The target was glucosamine-6-phosphate deaminase from Spiroplasma.

Target sequence: MTTFNLDEYVGLEPTHLQSYRYFMNEKLFDHLNIDKNHTYVPLGTGDYVAGAKEYDALIAKAGGIDLQLLGVGTNGHVGFNEPLADFNSLTGVVDLVETTIQANARFFASANEVPKQAVSMGIKSILNAKKIILIANGSNKAQAIKQLVEGEINNLWPCTALQMHQDVTVVVDKTAAGLLQSHGININ

Starting nanobody, numbered sequentially along the chain: EVQLVESGGGVVQPGGSLRLSCAASGFTVGDHIMYWYRQAAGIERELIAAIYRSGSTQYVDSVKGRFTISRDNSENTMYLQMNSLRAEDTGLYYCATILYNSRRGFVRYWGQGTLVTVSS

Structure prediction before any mutation:
Amino acid sequence: MTTFNLDEYVGLEPTHLQSYRYFMNEKLFDHLNIDKNHTYVPLGTGDYVAGAKEYDALIAKAGGIDLQLLGVGTNGHVGFNEPLADFNSLTGVVDLVETTIQANARFFASANEVPKQAVSMGIKSILNAKKIILIANGSNKAQAIKQLVEGEINNLWPCTALQMHQDVTVVVDKTAAGLLQSHGININ
Amino acid sequence: EVQLVESGGGVVQPGGSLRLSCAASGFTVGDHIMYWYRQAAGIERELIAAIYRSGSTQYVDSVKGRFTISRDNSENTMYLQMNSLRAEDTGLYYCATILYNSRRGFVRYWGQGTLVTVSS
Repeated sequence: MTTFNLDEYVGLEPTHLQSYRYFMNEKLFDHLNIDKNHTYVPLGTGDYVAGAKEYDALIAKAGGIDLQLLGVGTNGHVGFNEPLADFNSLTGVVDLVETTIQANARFFASANEVPKQAVSMGIKSILNAKKIILIANGSNKAQAIKQLVEGEINNLWPCTALQMHQDVTVVVDKTAAGLLQSHGININ
Repeated sequence: EVQLVESGGGVVQPGGSLRLSCAASGFTVGDHIMYWYRQAAGIERELIAAIYRSGSTQYVDSVKGRFTISRDNSENTMYLQMNSLRAEDTGLYYCATILYNSRRGFVRYWGQGTLVTVSS
């Protein structure tokens, strides 16, 4: 089984407690009978700009992603593709938005340590997956879900790019679906 | 039961026109975003046009100005008017929508496709 994570923070070594590599090893990979040499997370240190470009090449060499799992931000971001993201973007370095930096600050000892950038799969990289499942829970996701399911495709709400994909499933709880008007949803 | 049935495909010369229809049942066309996709030989289906609940429309650059998506809510049918057809427009044309499935969430539903061939 081969896995590819969406992103990693710039400035965190893979052994750092707050890196996605450490989180994935700690919470998932160390509990599976999996070859960790086939679990991929973007590099956040060293030549991470070159590593970001190589990440798309690794995905292609592995035959592409069969299933891409996504969450969604309250502002409609997917991965770290924030509002105004280029829908043709590939894996690259992105600046984190201030709300993300502030939300992360509680996990670091000092402000200097809080990541300001990440390496993230771009919108085009995500859309290259064969199947996408997006999962959203909670009323704070309701506006993003309304935009994704009922709104126009536009980069002010990056999740709307998923309307372009031929095989997308959106799984929501009742409160995340709370602003949908035309679907008659009863999610109990 | 959800069904989408495309019709109106055929053979046409370059520069010609065709009108595709997508008859829907099991849901109301005007309540949902409706899409046209096309699939040329050897490539994946690509989105080419959408019509939103509001009636506003959106197109990919390669068809903008030549194709018009529309709907008739009284007939529960969506249309694609294709003008100034080119050889690269040849392919299977599918209508689609996203609907709620109580077991799977919001998933895409497809018609069977209608073939458009543009050749001299």

All structures and changes in binding were predicted computationally, and none was confirmed by measurement.

## Candidate 1

The nanobody variant Phe106Tyr/Arg108Leu, with both swaps in CDR3, was predicted to be affinity-enhancing and became the incumbent, the design used for subsequent swaps. Tyr106 kept the packing against target Val149, Val172, Leu180 and His183 and the backbone hydrogen bond with Val170. Leu108 traded hydrogen bonds to the backbone of target Gln163 and His165 for packing on Gln166. Contacts also shifted elsewhere, and neither swap could be credited alone.

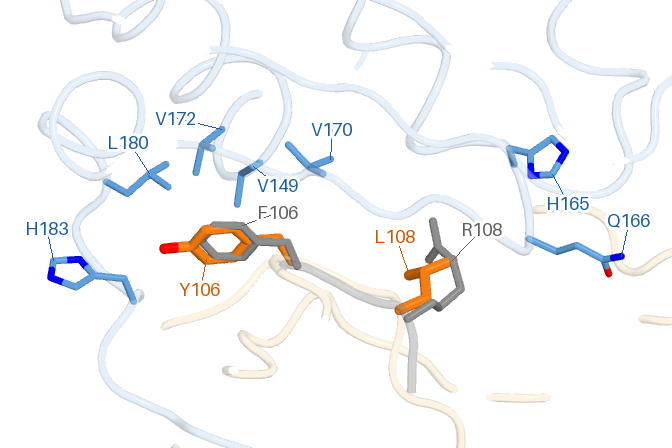
Phe106Tyr and Arg108Leu, with old side chains gray, new ones orange and target residues, including Val149, Gln166 and His183, blue. In every panel, a dashed line is a polar contact in that particular model; the description keeps to bonds found in a majority of the models.

## Candidate 2

In simulations of the complex, Arg53His/Val107Gln was predicted to bind less favorably than the incumbent. In CDR2, Arg53 had formed a salt bridge with target Glu150 and a hydrogen bond to Gln181, whereas the shorter histidine only grazed Glu150. Gln107 replaced packing on target Thr169 with a hydrogen bond, apparently too little to compensate.

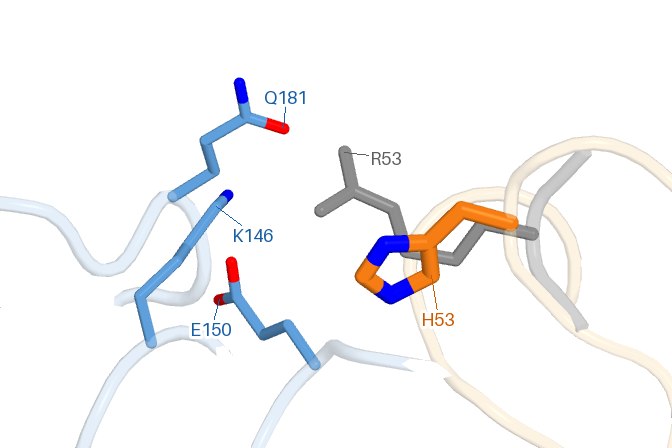
Arg53His beside target Lys146, Glu150 and Gln181.

## Candidate 3

The binder carrying Tyr52Met/Ile98Ala was predicted to underperform the incumbent by a wide margin. Tyr52 in CDR2 had lain against target Gly151 and Glu152 and hydrogen-bonded to the Ile153 backbone, while Ile98 in CDR3 had touched target Val149. The candidate could not be placed reliably, so the loss of the ring, hydroxyl and hydrophobic bulk was only a plausible cause.

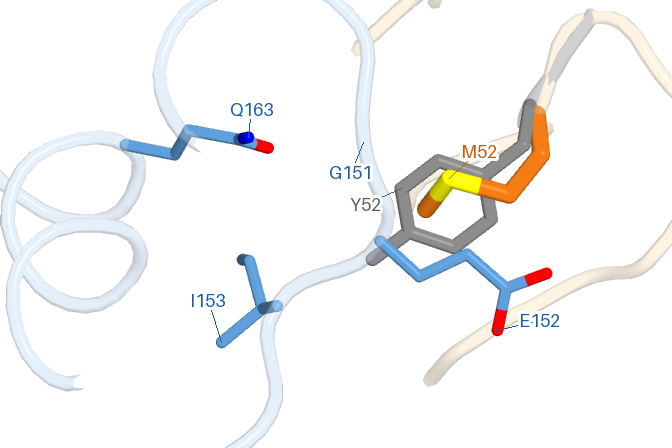
Tyr52Met laid onto the incumbent's pose, near target Gly151, Glu152 and Ile153.

## Candidate 4

Variant Tyr35Trp/Leu99Phe was computed to be strongly affinity-lowering. Tyr35 in CDR1 had packed against and hydrogen-bonded to target Gln163, and Leu99 in CDR3 had contacted target Ile185 and Ile187. Both replacements were bulkier and may have crowded these loops, although no dependable complex emerged to show it.

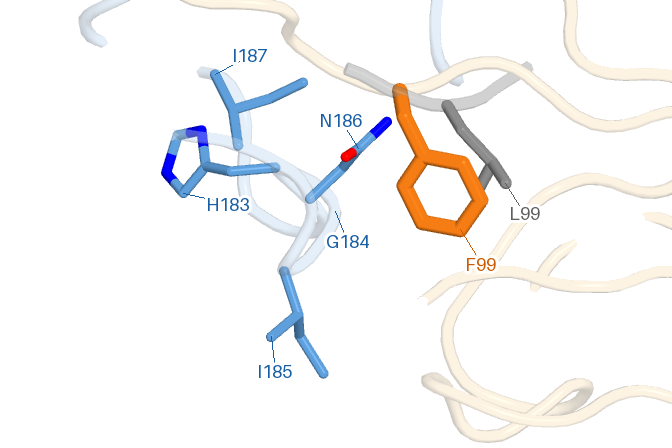
Leu99Phe with the target loop from His183 to Ile187.

## Candidate 5

When modelled with the target, Tyr52Arg/Arg53Lys was expected to bind far less favorably than the incumbent. Its binding position was uncertain. Positive side chains might seem suited to target Glu150 and Glu152, but the swaps removed both the Tyr52 ring and the Arg53 guanidinium group. Shape and hydrogen-bond geometry probably mattered more here than charge alone.

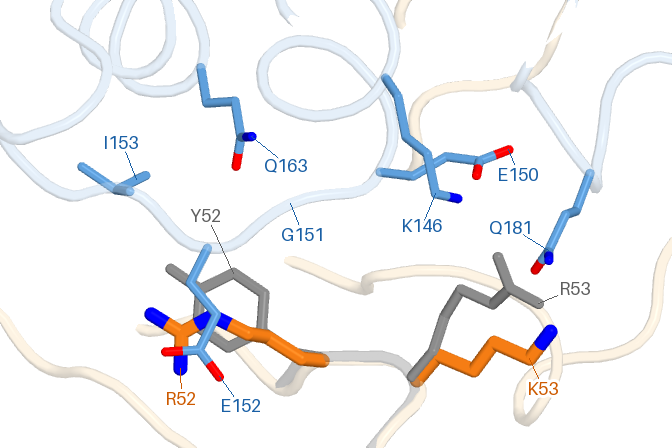
Tyr52Arg and Arg53Lys laid onto the incumbent's pose, near target Glu150, Glu152 and Gln181.

## Candidate 6

With Tyr35Arg/Tyr100His, the binder fell far short of the incumbent in predicted binding. Tyr100 in CDR3 had shared a backbone hydrogen bond with target Ile187, which histidine could in principle retain, whereas arginine replaced the ring that had met target Gln163. That cast suspicion on position 35, but the swaps were not separated and the modelled complex was unreliable.

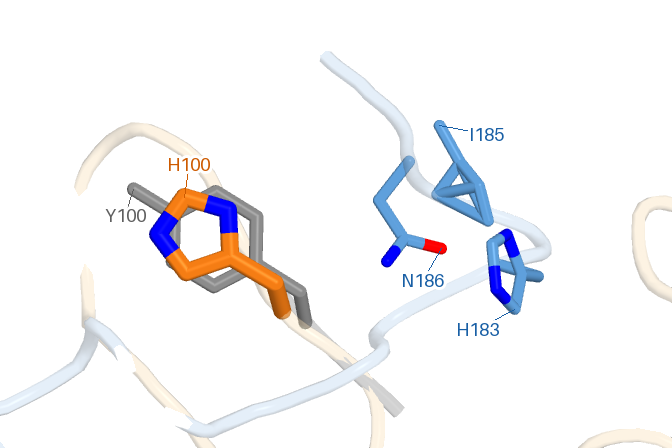
Tyr100His with target His183, Ile185 and Asn186.

## Candidate 7

Variant Ser102Ala/Tyr106Phe was predicted to lower affinity sharply. Ser102 in CDR3 had only brushed target Asn186 and Asn188, and phenylalanine had occupied position 106 in the starting design. No trustworthy pose was obtained, and the earlier contacts did not explain so large a loss from removing two hydroxyls.

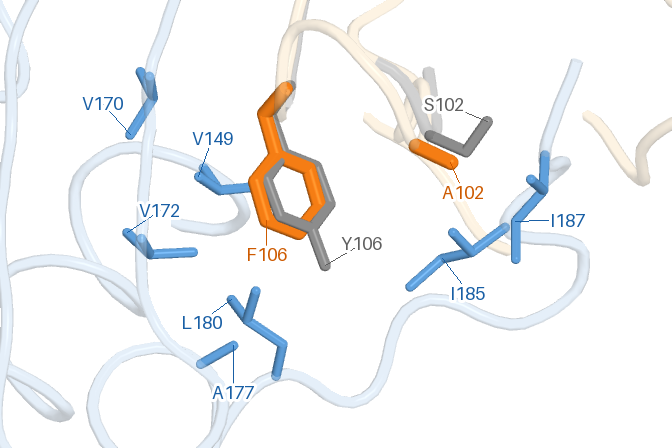
Tyr106Phe and Ser102Ala with target Val149, Val172, Leu180 and Ile187.

## Candidate 8

In simulations, Ile33Asn/Asn101Arg was predicted to bind more favorably than the incumbent and replaced it. Asn33 in CDR1 kept isoleucine's packing on target Glu150 and added hydrogen bonds to the backbone of Glu150 and Gly151. Arg101 in CDR3 still rested on target Ile187, and binder Ser54 gained a hydrogen bond to target Glu152. An amide plausibly suited the loop's exposed backbone, although its effect was not isolated.

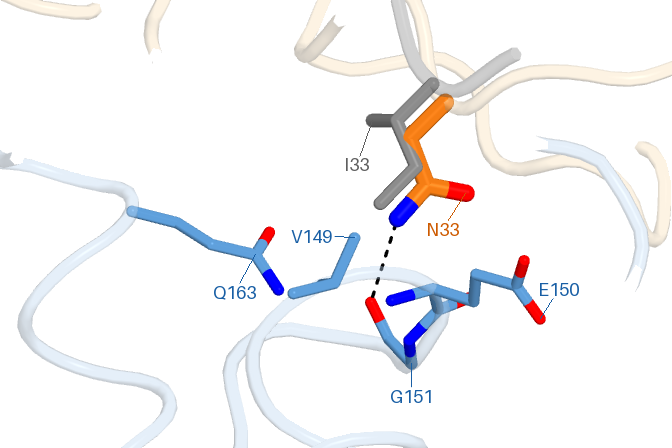
Ile33Asn with target Val149, Glu150, Gly151 and Gln163.

## Candidate 9

The binder carrying Gly26Thr/His32Tyr in CDR1 roughly matched the incumbent in predicted binding and was not retained. Position 26 stayed at the fringe of the interface. Tyr32 kept contact with target Ser182, reached Ile185 and hydrogen-bonded to the His183 backbone. Binder Leu99 and Tyr106 lost their packing on target Ile185 and His183, respectively, suggesting that contacts were merely redistributed.

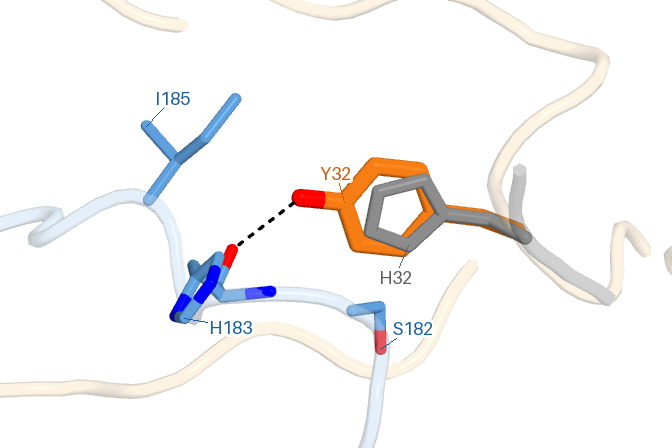
His32Tyr with target Ser182, His183 and Ile185.

## Candidate 10

Variant Tyr35His/Tyr106Ser was computed to be severely affinity-lowering. No reliable placement was found. Serine was probably too small to cover the hydrophobic patch of target Val149, Val172 and Leu180, and histidine may not have reproduced tyrosine's reach to target Gln163.

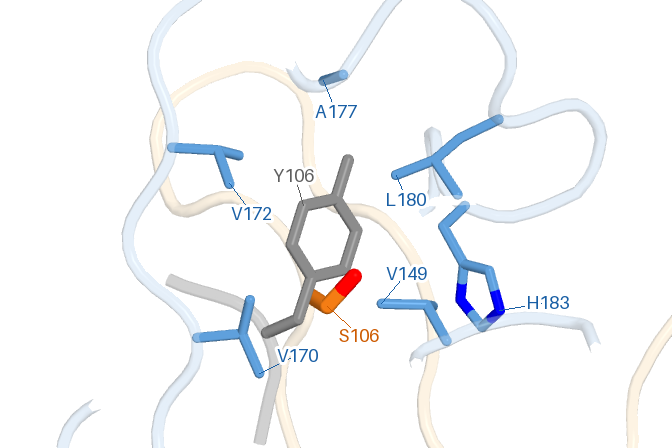
Tyr106Ser laid onto the incumbent's pose, among target Val149, Val172, Leu180 and His183.

## Candidate 11

In the modelled complex, Ile98Leu/Leu108Lys was computed to bind more favorably than the incumbent, and both swaps were carried forward. Leu98 preserved the contact with target Val149. Lys108 packed on target Gln166, as leucine had, and restored the hydrogen bonds to the Gln163 and His165 backbone once made by arginine. Its aliphatic stem and charged tip seemed to combine both roles, though Leu98 may also have contributed.

Elsewhere, binder Asn33 gained a hydrogen bond to target Gln163 while losing one to Glu150, and framework Tyr37 gained one to the target Met164 backbone. Binder Arg53 lost both its salt bridge with target Glu150 and its proximity to the like-charged Lys146.

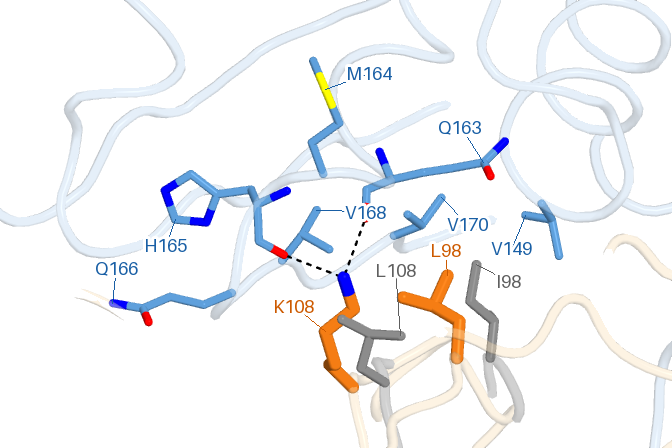
Leu108Lys and Ile98Leu with target Val149, Gln163, His165 and Gln166.

## Candidate 12

The binder bearing Asn33Gly/Tyr106Asp was predicted to underperform the incumbent greatly. Glycine removed the amide that had bonded to target Val149, Gly151 and Gln163. Aspartate put a charge in place of a ring that covered the hydrophobic patch and, by this stage, also hydrogen-bonded to target His183. Either change could have been costly, and the new pose was too uncertain to interpret.

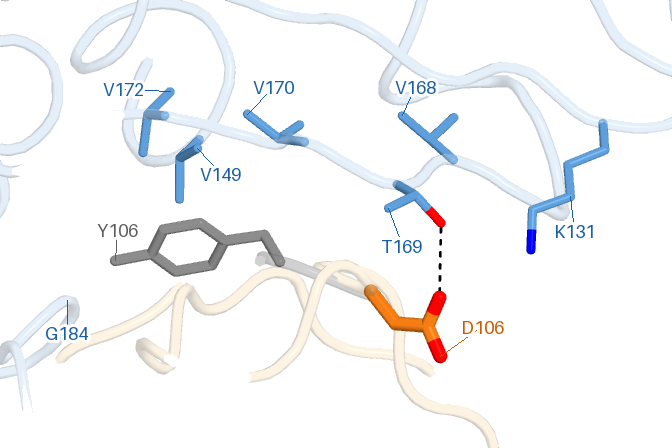
Tyr106Asp with target Val149, Val170 and Val172.

## Candidate 13

Variant Phe27Leu/Tyr100Trp was predicted to be roughly affinity-preserving, leaving the incumbent in place. Position 27 in CDR1 lost a marginal contact with target Asn186. Trp100 extended tyrosine's packing on target His183 to Val172 and Ile185, but the broader contact brought no evident net benefit.

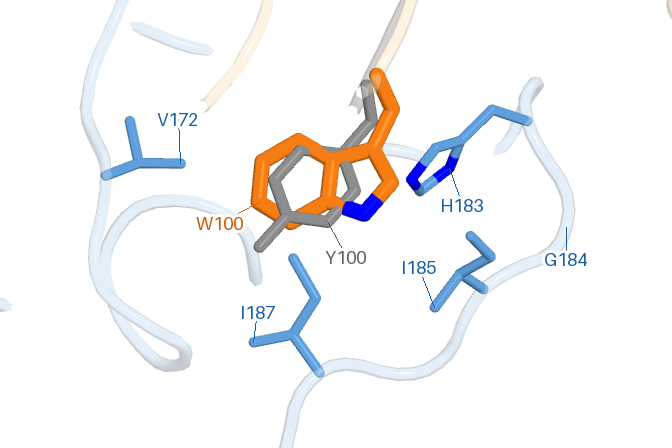
Tyr100Trp with target Val172, His183 and Ile185.

## Candidate 14

In simulations, the CDR2 variant Ser54Thr/Ser56Lys was predicted to bind about as favorably as the incumbent and was not kept. Thr54, like serine, only skimmed target Glu152, while Lys56 turned a hydrogen bond with that residue into a salt bridge. Binder Arg53 regained its bridge to target Glu150 but again approached Lys146, and binder Asn33 lost its bond to target Gln163. These costs, with that of desolvating the charges, may have cancelled the gains.

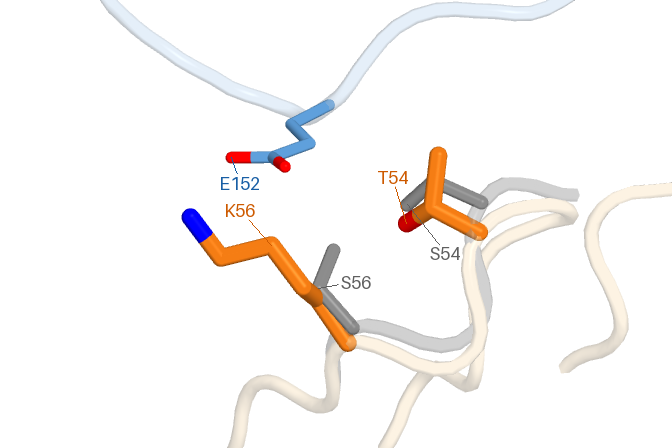
Ser56Lys and Ser54Thr beside target Glu152.

## Candidate 15

The binder carrying the reversions Asn33Ile/Tyr106Phe underperformed the incumbent in predicted binding. Ile33 still touched target Glu150 but could not make asparagine's hydrogen bonds. Phe106 kept the backbone bond with target Val170, yet left Val172 and His183 for Ile185 and Ile187. The result suggested that the polar groups were useful, without showing which mattered more.

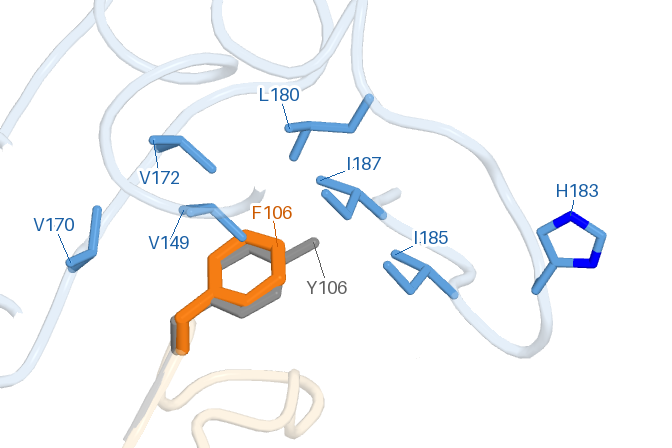
Tyr106Phe with target Val170, His183, Ile185 and Ile187.

## Candidate 16

Variant Tyr106Arg/Tyr109Phe was computed to be strongly affinity-lowering. Arg106 retained the backbone bond with target Val170 and contact with Val149, but lost the rest of tyrosine's packing and its hydrogen bond to His183. Phe109 in CDR3 settled more closely against target Ile187. Backbone pairing apparently could not make up for poor coverage of the hydrophobic patch.

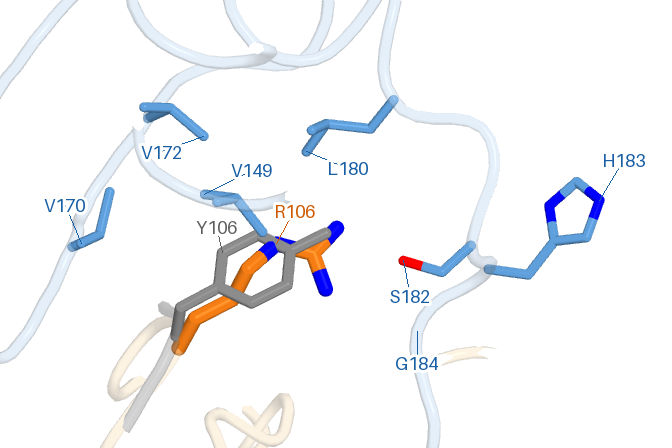
Tyr106Arg with target Val149, Val170, Leu180 and His183.

## Candidate 17

When modelled in the complex, Arg53Lys/Arg101Val was expected to bind about as well as the incumbent, which was retained. Lys53 kept the packing on target Glu150 and Gln181 and a hydrogen bond to Ser182, losing the one to Gln181. Val101 made only slight contact with target Ile187. The tolerance of lysine here pointed to Tyr52Arg as the likelier liability in candidate 5, although the backgrounds differed.

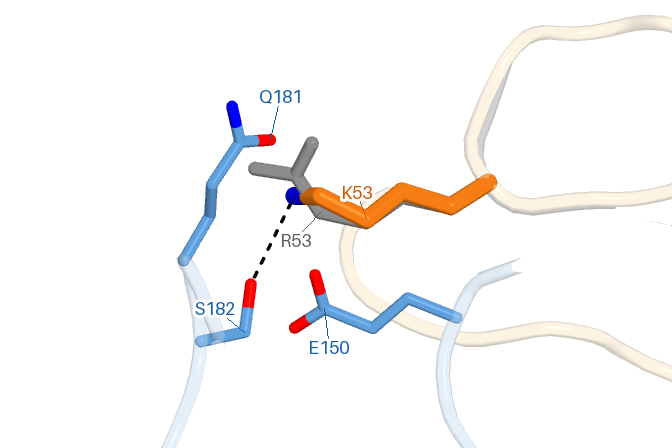
Arg53Lys with target Glu150, Gln181 and Ser182.

## Candidate 18

With Arg53His/Gln58Phe in CDR2, the binder was predicted to underperform the incumbent. His53 hydrogen-bonded to the backbone of target Glu150 but no longer reached Gln181 or Ser182. Phe58 exchanged a hydrogen bond to the target Ile153 backbone for packing. Both candidates containing His53 fared worse, consistent with a need for length there, though each carried a second swap.

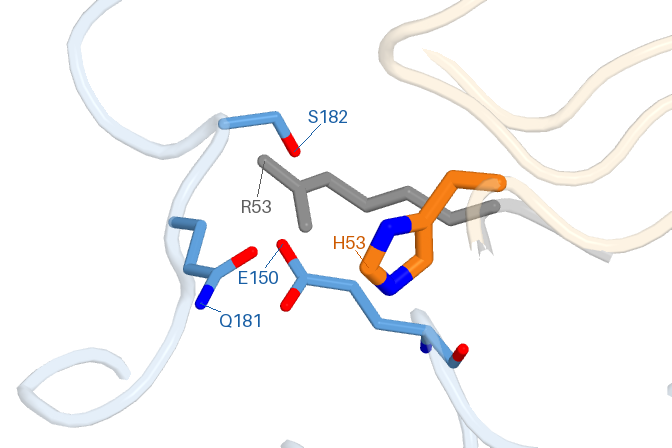
Arg53His with target Glu150, Gln181 and Ser182.

## Final design

The best design was candidate 11, which was predicted to bind far better than the starting nanobody. It carried Ile33Asn, Ile98Leu, Asn101Arg, Phe106Tyr and Arg108Lys, and its interface was modelled with confidence.

Final sequence: EVQLVESGGGVVQPGGSLRLSCAASGFTVGDHNMYWYRQAAGIERELIAAIYRSGSTQYVDSVKGRFTISRDNSENTMYLQMNSLRAEDTGLYYCATLLYRSRRGYVKYWGQGTLVTVSS

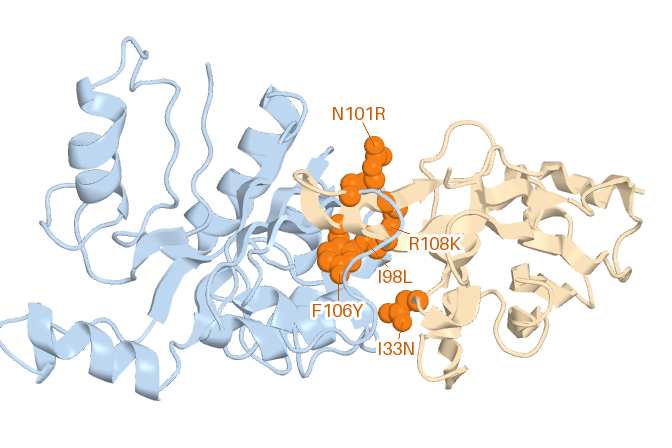
The whole final complex, with the target pale blue, the binder pale orange and side chains that differ from the start as orange spheres.

## What the target wanted from a binder

The predictions favored an aromatic residue at binder position 106, preferably tyrosine, covering target Val149, Val170, Val172 and Leu180 while hydrogen-bonding to His183 and the Val170 backbone. Aliphatic Leu98 in the binder added packing on target Val149. Around this core, the favored binder residues offered hydrogen bonds to the target: Asn33 to the Val149 and Gly151 backbone, Tyr52 and Gln58 to the Ile153 backbone, Tyr35 to Gln163, and Lys108 to the Gln163 and His165 backbone. Binder position 53 appeared to need a long side chain, either arginine or lysine.

The predictions argued against small or charged residues at 106, replacing the tyrosines at 35 and 52, removing the amide at 33, and histidine at 53. Larger rings at 32 and 100 or a salt bridge from 56 added contacts without a clear predicted gain. Because every swap was made with a partner, these preferences for single positions remained inferences.